The target is an archaeal VapC ribonuclease: MPVVDTEFLFALSPGDPRHGRALRLLSMKGLKVPDTALLEFQVVLRARGRKPGEIAAAMNALKHVFKSYRVREVSTIGTELFVRQAELEEKYGLSYFDSMIAASALAVDGVIVSDDRAFDRVPGLRRIPLG

The starting binder is a nanobody, numbered sequentially rather than by an antibody scheme: EVQLVESGGGVVQPGGSLRLSCAASGFSISTAFMYWYRQAAGIERELIASILWTGAAFYVKSVKGRFTISRDNSENTMYLQMNSLRAEDTGLYYCATLDLSGGWGDARLHWGQGTLVTVSS

Modelled complex:
Amino acid sequence: MPVVDTEFLFALSPGDPRHGRALRLLSMKGLKVPDTALLEFQVVLRARGRKPGEIAAAMNALKHVFKSYRVREVSTIGTELFVRQAELEEKYGLSYFDSMIAASALAVDGVIVSDDRAFDRVPGLRRIPLG
Amino acid sequence: EVQLVESGGGVVQPGGSLRLSCAASGFSISTAFMYWYRQAAGIERELIASILWTGAAFYVKSVKGRFTISRDNSENTMYLQMNSLRAEDTGLYYCATLDLSGGWGDARLHWGQGTLVTVSS
């Protein structure tokens, strides 16, 4: 079953226009959240000036959502992942975090839920749009 | 304007119970992330319980089984039922919400003023 990208996590906000679609996909069994997407999520919050207490509250909220919808988190980070990340960035022109998340998806089952068409450039990676 | 007003604090003996209320205005708790924090003297404010819009609740280990978070969407009010109170539960109790109106990237915590709970003989 597929991994999700960081934009999927942002869509879980009730005010996001993709919210209804994201919740529908969360009801699918077997969705996985890679540690690379969680890393980018919290990095984006920090880059936007969120304080550590606010980031902790937001990560707690995501944890509740994952438990309620039986979403699994998967660990993919390691030196091999970063070798693959750098290769994908160089070969296919993916952004830094997109190449990490693509590497995570390839390490799991090669399927990613995302509206970002940049992932279509990666051989062996299949993209399922949010809809 | 987002406002949170806690009430129900007081003095209680060990083993006693209290029910805290958090009345919200300026937003609907039915679509919000809601939290209870506490602050004991000399300690930073700590998260103790939270409730998701689905009604799912989370508790830290020290209060799990003794405290129950709940909400009444029609009254726009969150509650914390505190049972089997201990001296270590003494502190200032705050409700909070994570304001996601600008999305996750602009998330801010909004706090109430707090209500004091004292557990003593």

The site is mostly helical. In the binder's CDR3, Trp104 occupies a hydrophobic pocket lined by target Phe10, Phe41, Ala58, Ala61 and Leu62, while the following backbone hydrogen-bonds to target Arg50. CDR1 covers target Ala61, and CDR2 gathers around target His64. All structures and binding outcomes here are computed; nothing has been measured. Each candidate is compared with its parent, the best design so far.

Ser50 to Phe, Phe58 to Tyr and Leu109 to Ile make the nanobody a far poorer predicted binder. No reliable pose emerges. Phenylalanine cannot replace serine's hydrogen bonds to target Asn60 and His64, though the mutations cannot be judged separately.

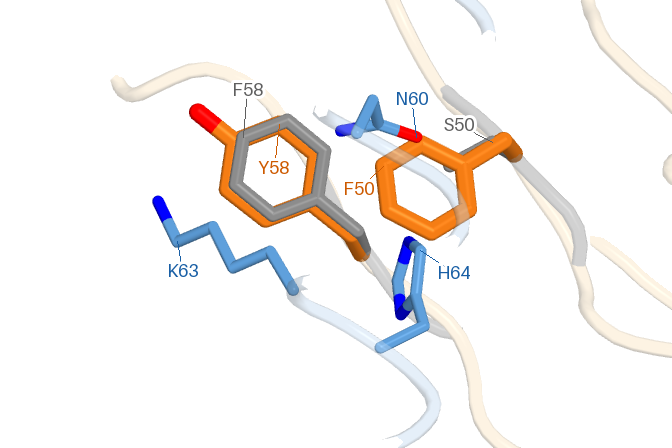
Ser50 to Phe and Phe58 to Tyr, overlaid on the parent's pose near target Asn60 and His64, with old side chains gray, new ones orange and target residues blue. Only one of the repeated predictions is pictured each time, with dashes for its possible hydrogen bonds; a bond that most other predictions lack is treated as absent in the text.

Binder Ala57 to Trp, Phe58 to Met and Ala107 to Lys produce much weaker predicted binding. Again the placement is uncertain. Position 107 adjoins target Arg50 in the parent, so lysine may be repelled.

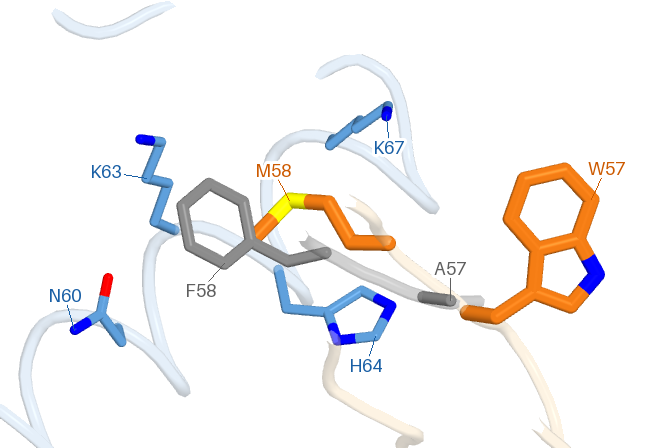
Binder Ala57 to Trp and Phe58 to Met, with target His64 and Lys67.

Against the parent, Phe58 to Glu alone likely wins on binding. Glutamate keeps the ring's contact with target His64 and adds a salt bridge to target Lys67, while the binder's Ala56 backbone gains a hydrogen bond to that histidine. Charge pairing plausibly explains the gain. This becomes the parent.

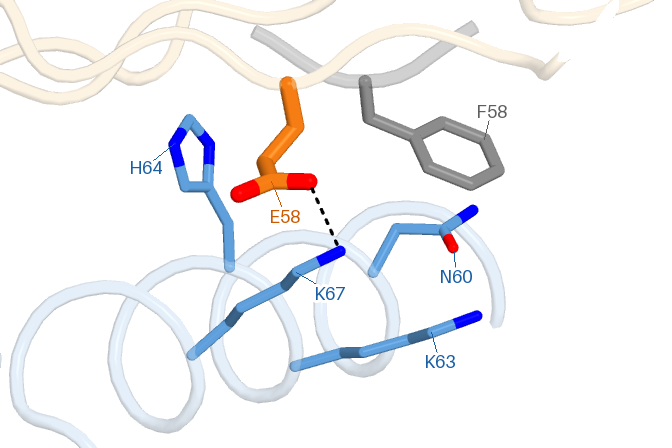
Phe58 to Glu beside target His64 and Lys67.

Glu58 to Tyr, Leu100 to Ser and Leu109 to His make a poorer predicted binder. Ser100 and His109 find hydrogen bonds to target Ser13 and Gly53, but these apparently fail to repay the lost salt bridge and lost aromatic contacts with target Val65.

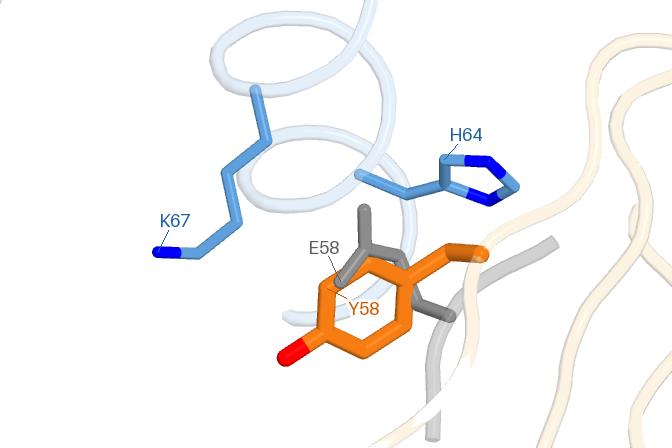
Glu58 to Tyr beside target His64 and Lys67.

Phe33 to Tyr with Ala107 to Ser produces tighter modelled binding. The ring stays on target Ala61 and trades Val65 for Asn60 and His64, while Ser107 keeps the backbone bond to target Arg50. Binder Leu109 gains contact with target Glu54, although Tyr35 loses its bond to the target backbone. Neither mutation can claim the credit alone, and both carry forward.

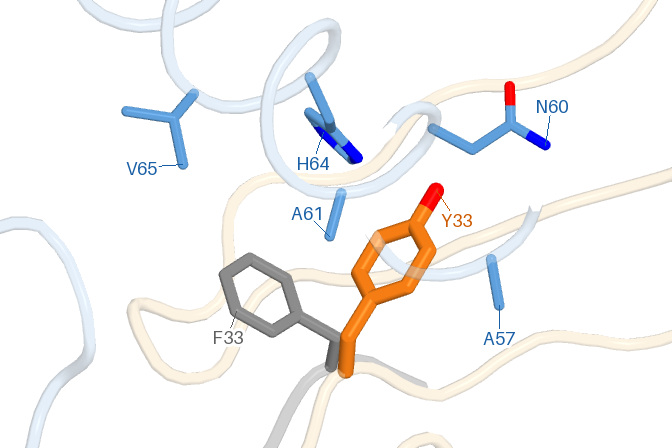
Phe33 to Tyr among target Asn60, Ala61, His64 and Val65.

Trp104 to Val likely loses heavily on binding. Valine still touches target Phe10, Ser13 and Phe41, but no longer reaches Ala58, Ala61 or Leu62, and the hydrogen bonding to the target's Leu9 and Phe10 backbone disappears. The pocket seems to need the indole's bulk and its NH donor.

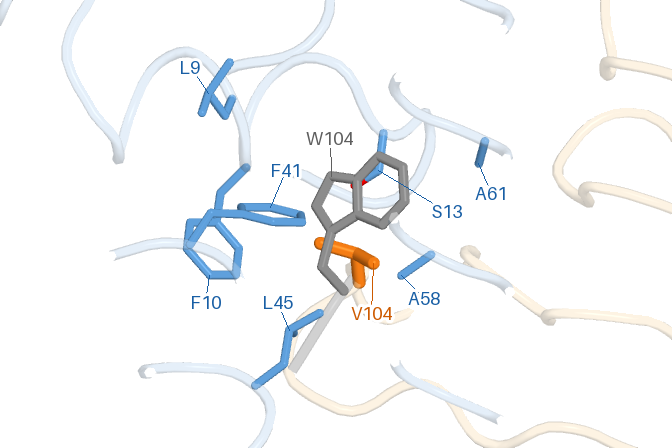
Trp104 to Val among target Leu9, Phe10, Phe41 and Ala61.

Ala32 to Ser, Ala56 to Pro and Glu58 to Phe make an equivalent predicted binder, so the parent stays. The salt bridge goes, but proline adds contacts with target Ser68 and Tyr69, perhaps compensating. Position 32 has no persistent contact either way.

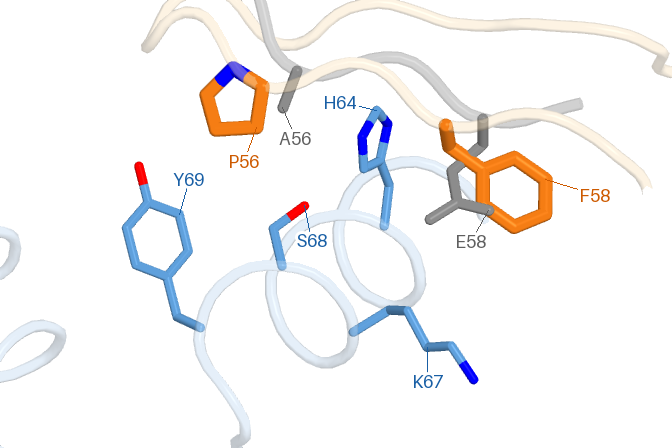
Ala56 to Pro and Glu58 to Phe near target His64, Lys67, Ser68 and Tyr69.

Trp104 to Asp with Asp106 to Trp produces far weaker computed binding. The pose shifts: Trp106 takes over the pocket, and Asp104 pairs with target Arg48 and Arg50. Those contacts look favorable and do not explain the loss; presenting tryptophan from another position may strain the loop.

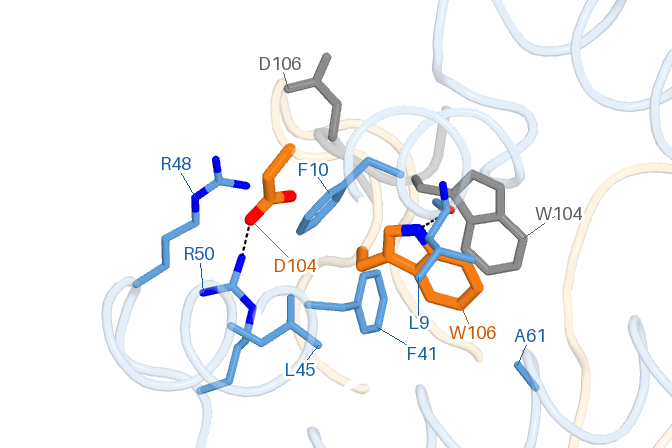
Trp104 to Asp and Asp106 to Trp near target Phe10, Arg48 and Arg50, with the parent overlaid on the new pose.

Glu58 to Tyr with Asp106 to Gly likely ties on binding and is not kept. Tyrosine lies against target His64 and Lys67 without a salt bridge, position 106 still only grazes target Arg50, and binder Trp53 gains contact with target His19. The charge pair appears dispensable in this combination.

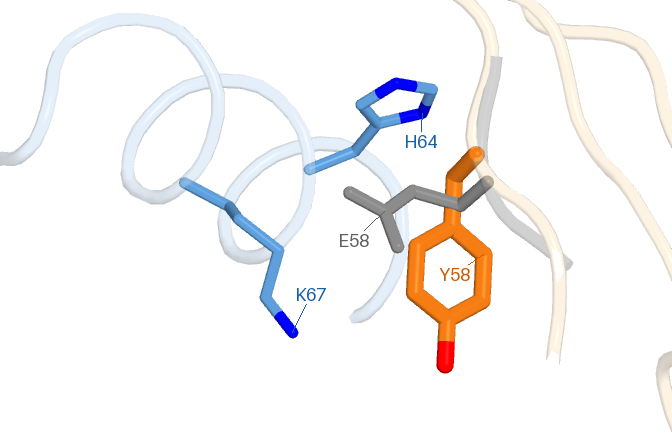
Glu58 to Tyr next to target His64 and Lys67.

Asp106 to Glu makes an equivalent predicted binder, leaving the parent in place. Where aspartate only brushed target Arg50, the longer side chain forms a salt bridge with target Arg48. The cost of shedding water may cancel the attraction.

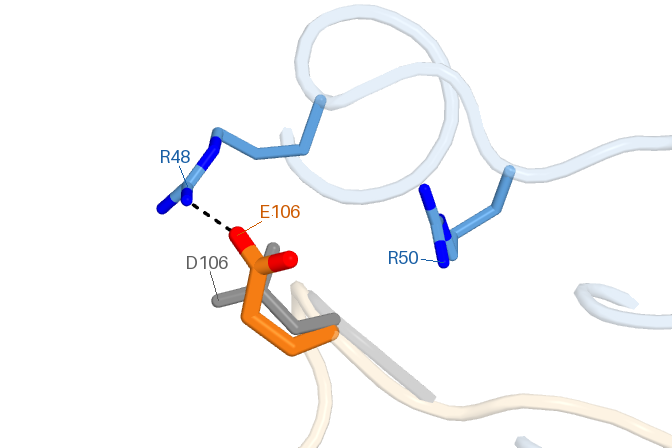
Asp106 to Glu near target Arg48 and Arg50.

Binder Ala57 to Thr, Gly105 to Pro and Ser107 to Ala produce much weaker predicted binding. Proline meets target Phe10, Val44 and Arg48 but gives up glycine's backbone bond to Arg50, which binder residue 107 still holds. Thr57 remains peripheral. Binder Trp104 loses touch with target Leu62, and Glu58 no longer rests against target Lys67, suggesting a wider disturbance.

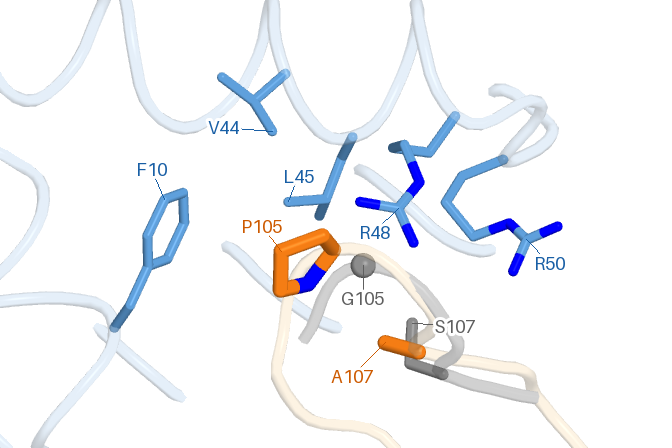
Gly105 to Pro and Ser107 to Ala near target Phe10, Arg48 and Arg50.

Ala56 to Ser with Gly105 to Pro likely ties on binding and is set aside. This time proline makes the same contacts while keeping the bond to target Arg50, so it is not inherently harmful. Ser56 adds a hydrogen bond to target His64, perhaps offset by those lost from binder Ser50 and Trp104.

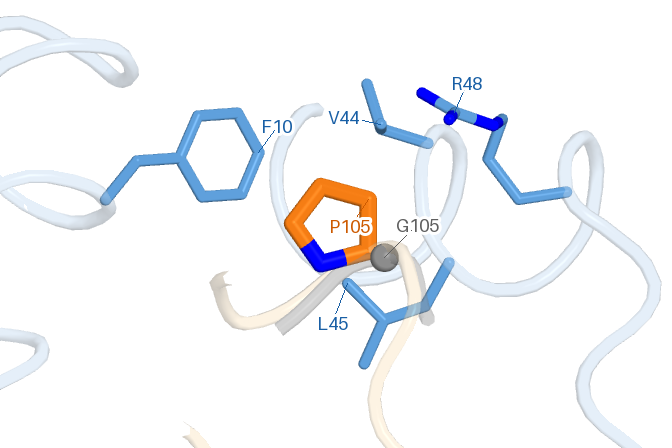
Gly105 to Pro beside target Phe10, Val44 and Arg48.

Gly105 to Leu gives a binder predicted to match the parent, which stays. Leucine preserves the backbone bond to target Arg50 and nestles against Phe10, Val44, Leu45 and Arg48. There is room here, but filling it brings no evident reward.

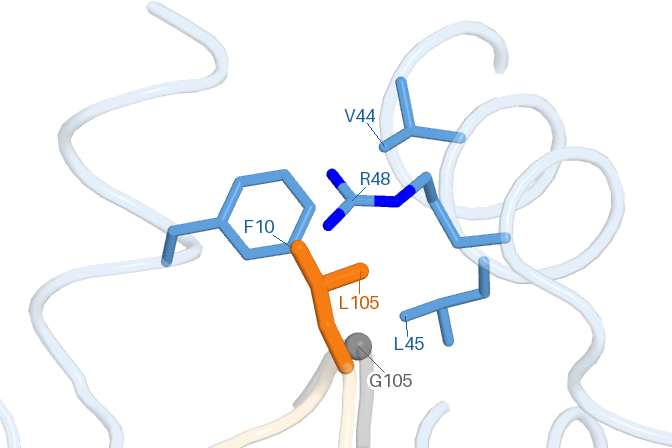
Gly105 to Leu beside target Phe10, Val44, Leu45 and Arg48.

Leu52 to His, Arg108 to Gln and Leu109 to Asn produce far weaker modelled binding, with no dependable pose. In the parent, Leu52 covers target His64 and Val65, and Leu109 covers target Glu54 and Ala57. Making both polar probably sacrifices useful hydrophobic burial.

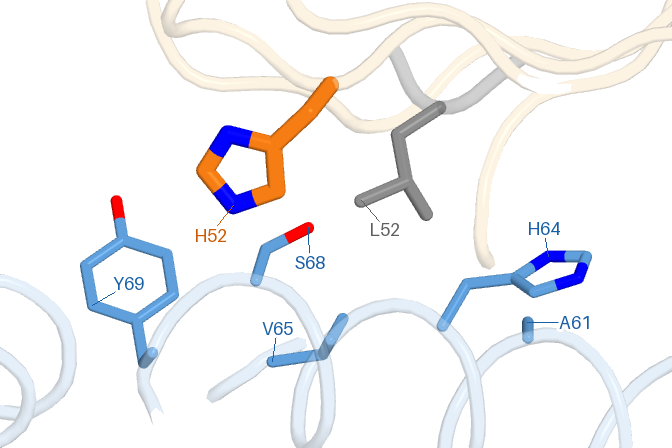
Leu52 to His near target His64 and Val65.

Ser50 to Gly with Arg108 to Lys likely ties on binding and is not retained. Glycine forfeits a hydrogen bond to target His64, which binder Tyr33 now supplies. Lysine only skims target Arg50, possibly easing the repulsion arginine faced, but binder Ser107 loses its backbone bond there.

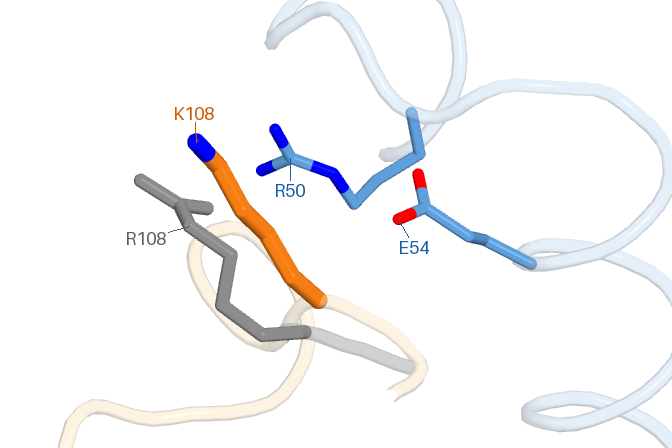
Arg108 to Lys near target Arg50 and Glu54.

Ala32 to Ser, Met34 to Ser and Ala56 to Ser make a better predicted binder, and all carry forward. Ser56 keeps its backbone bond and adds side-chain hydrogen bonds to target His64 and Ser68, while binder Trp53 now touches and hydrogen-bonds to target His19. Positions 32 and 34 make no lasting target contact, so any contribution is presumably indirect, through loop shape.

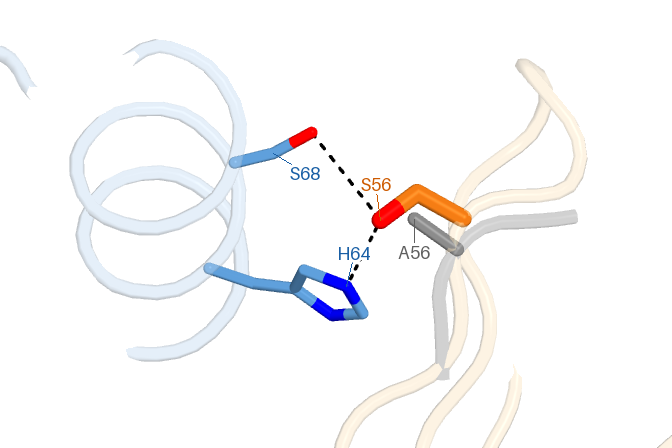
Ala56 to Ser beside target His64 and Ser68.

Tyr33 to Phe with Ser56 to Ala leaves predicted binding essentially unaltered, and the parent stands. Phenylalanine keeps the contacts with target Asn60, Ala61 and His64, while alanine retains only the backbone bond. Neither hydroxyl seems essential, which cautions against crediting the previous gain to Ser56 alone.

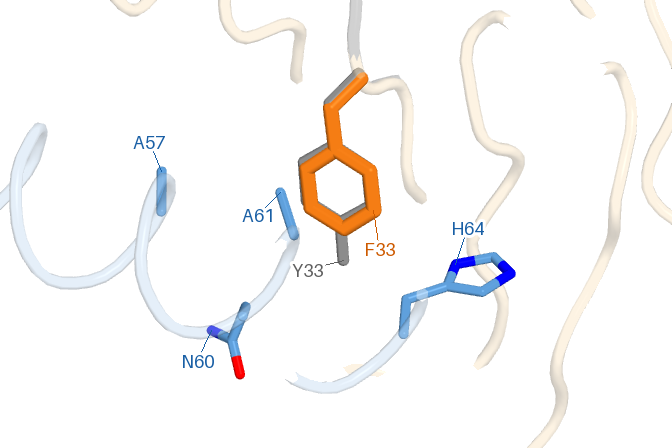
Tyr33 to Phe among target Asn60, Ala61 and His64.

Tyr33 to Leu, Ser50 to Lys and Gly105 to Asn likely lose by a wide margin on binding. Leucine reaches only target Ala61, and lysine touches target His64 without serine's hydrogen bond. Asn105 keeps the backbone bond to target Arg50 and adds contact with Arg48, so the damage more plausibly lies around the histidine.

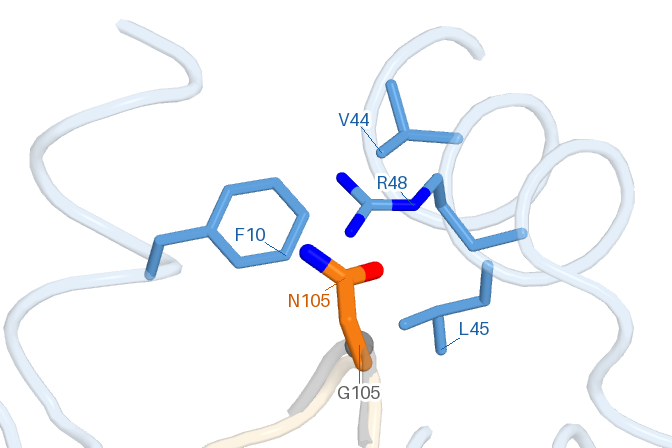
Gly105 to Asn near target Phe10, Val44 and Arg48.

The best design carries Ala32 to Ser, Phe33 to Tyr, Met34 to Ser, Ala56 to Ser, Phe58 to Glu and Ala107 to Ser. Its interface is confidently modelled, and it is predicted to bind far better than the starting nanobody: EVQLVESGGGVVQPGGSLRLSCAASGFSISTSYSYWYRQAAGIERELIASILWTGSAEYVKSVKGRFTISRDNSENTMYLQMNSLRAEDTGLYYCATLDLSGGWGDSRLHWGQGTLVTVSS

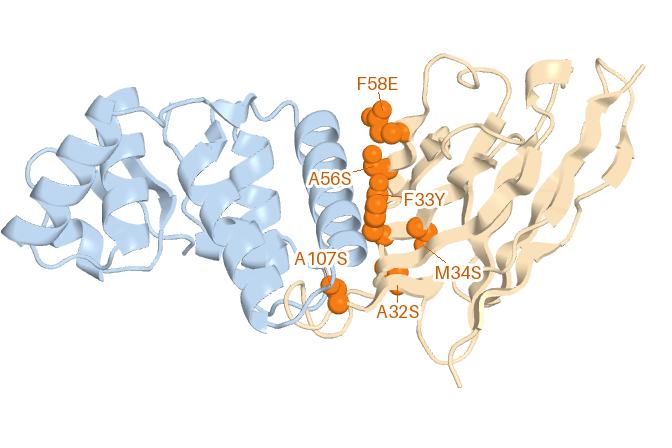
The final complex, with the target pale blue, the binder pale orange and the mutated side chains as orange spheres.

The predictions favor, most clearly, tryptophan at binder position 104, filling the hydrophobic pocket and hydrogen-bonding to the target's Leu9 and Phe10 backbone. Nearby, they favor a loop whose backbone at 105 can reach target Arg50; extra side-chain contacts at 105 or 106 add little.

Around target His64, they favor an aromatic ring at binder position 33 and small residues at 50 and 56. Glutamate at 58 helps opposite target Lys67, though aromatics match it in some combinations. The serines at 32, 34 and 107, and the leucines at 52 and 109, are supported only by grouped mutations. The change most clearly to avoid is shrinking or relocating Trp104. Bulk at 50, polar replacements for those leucines and positive charge at 107 are also suspect, although none is tested alone.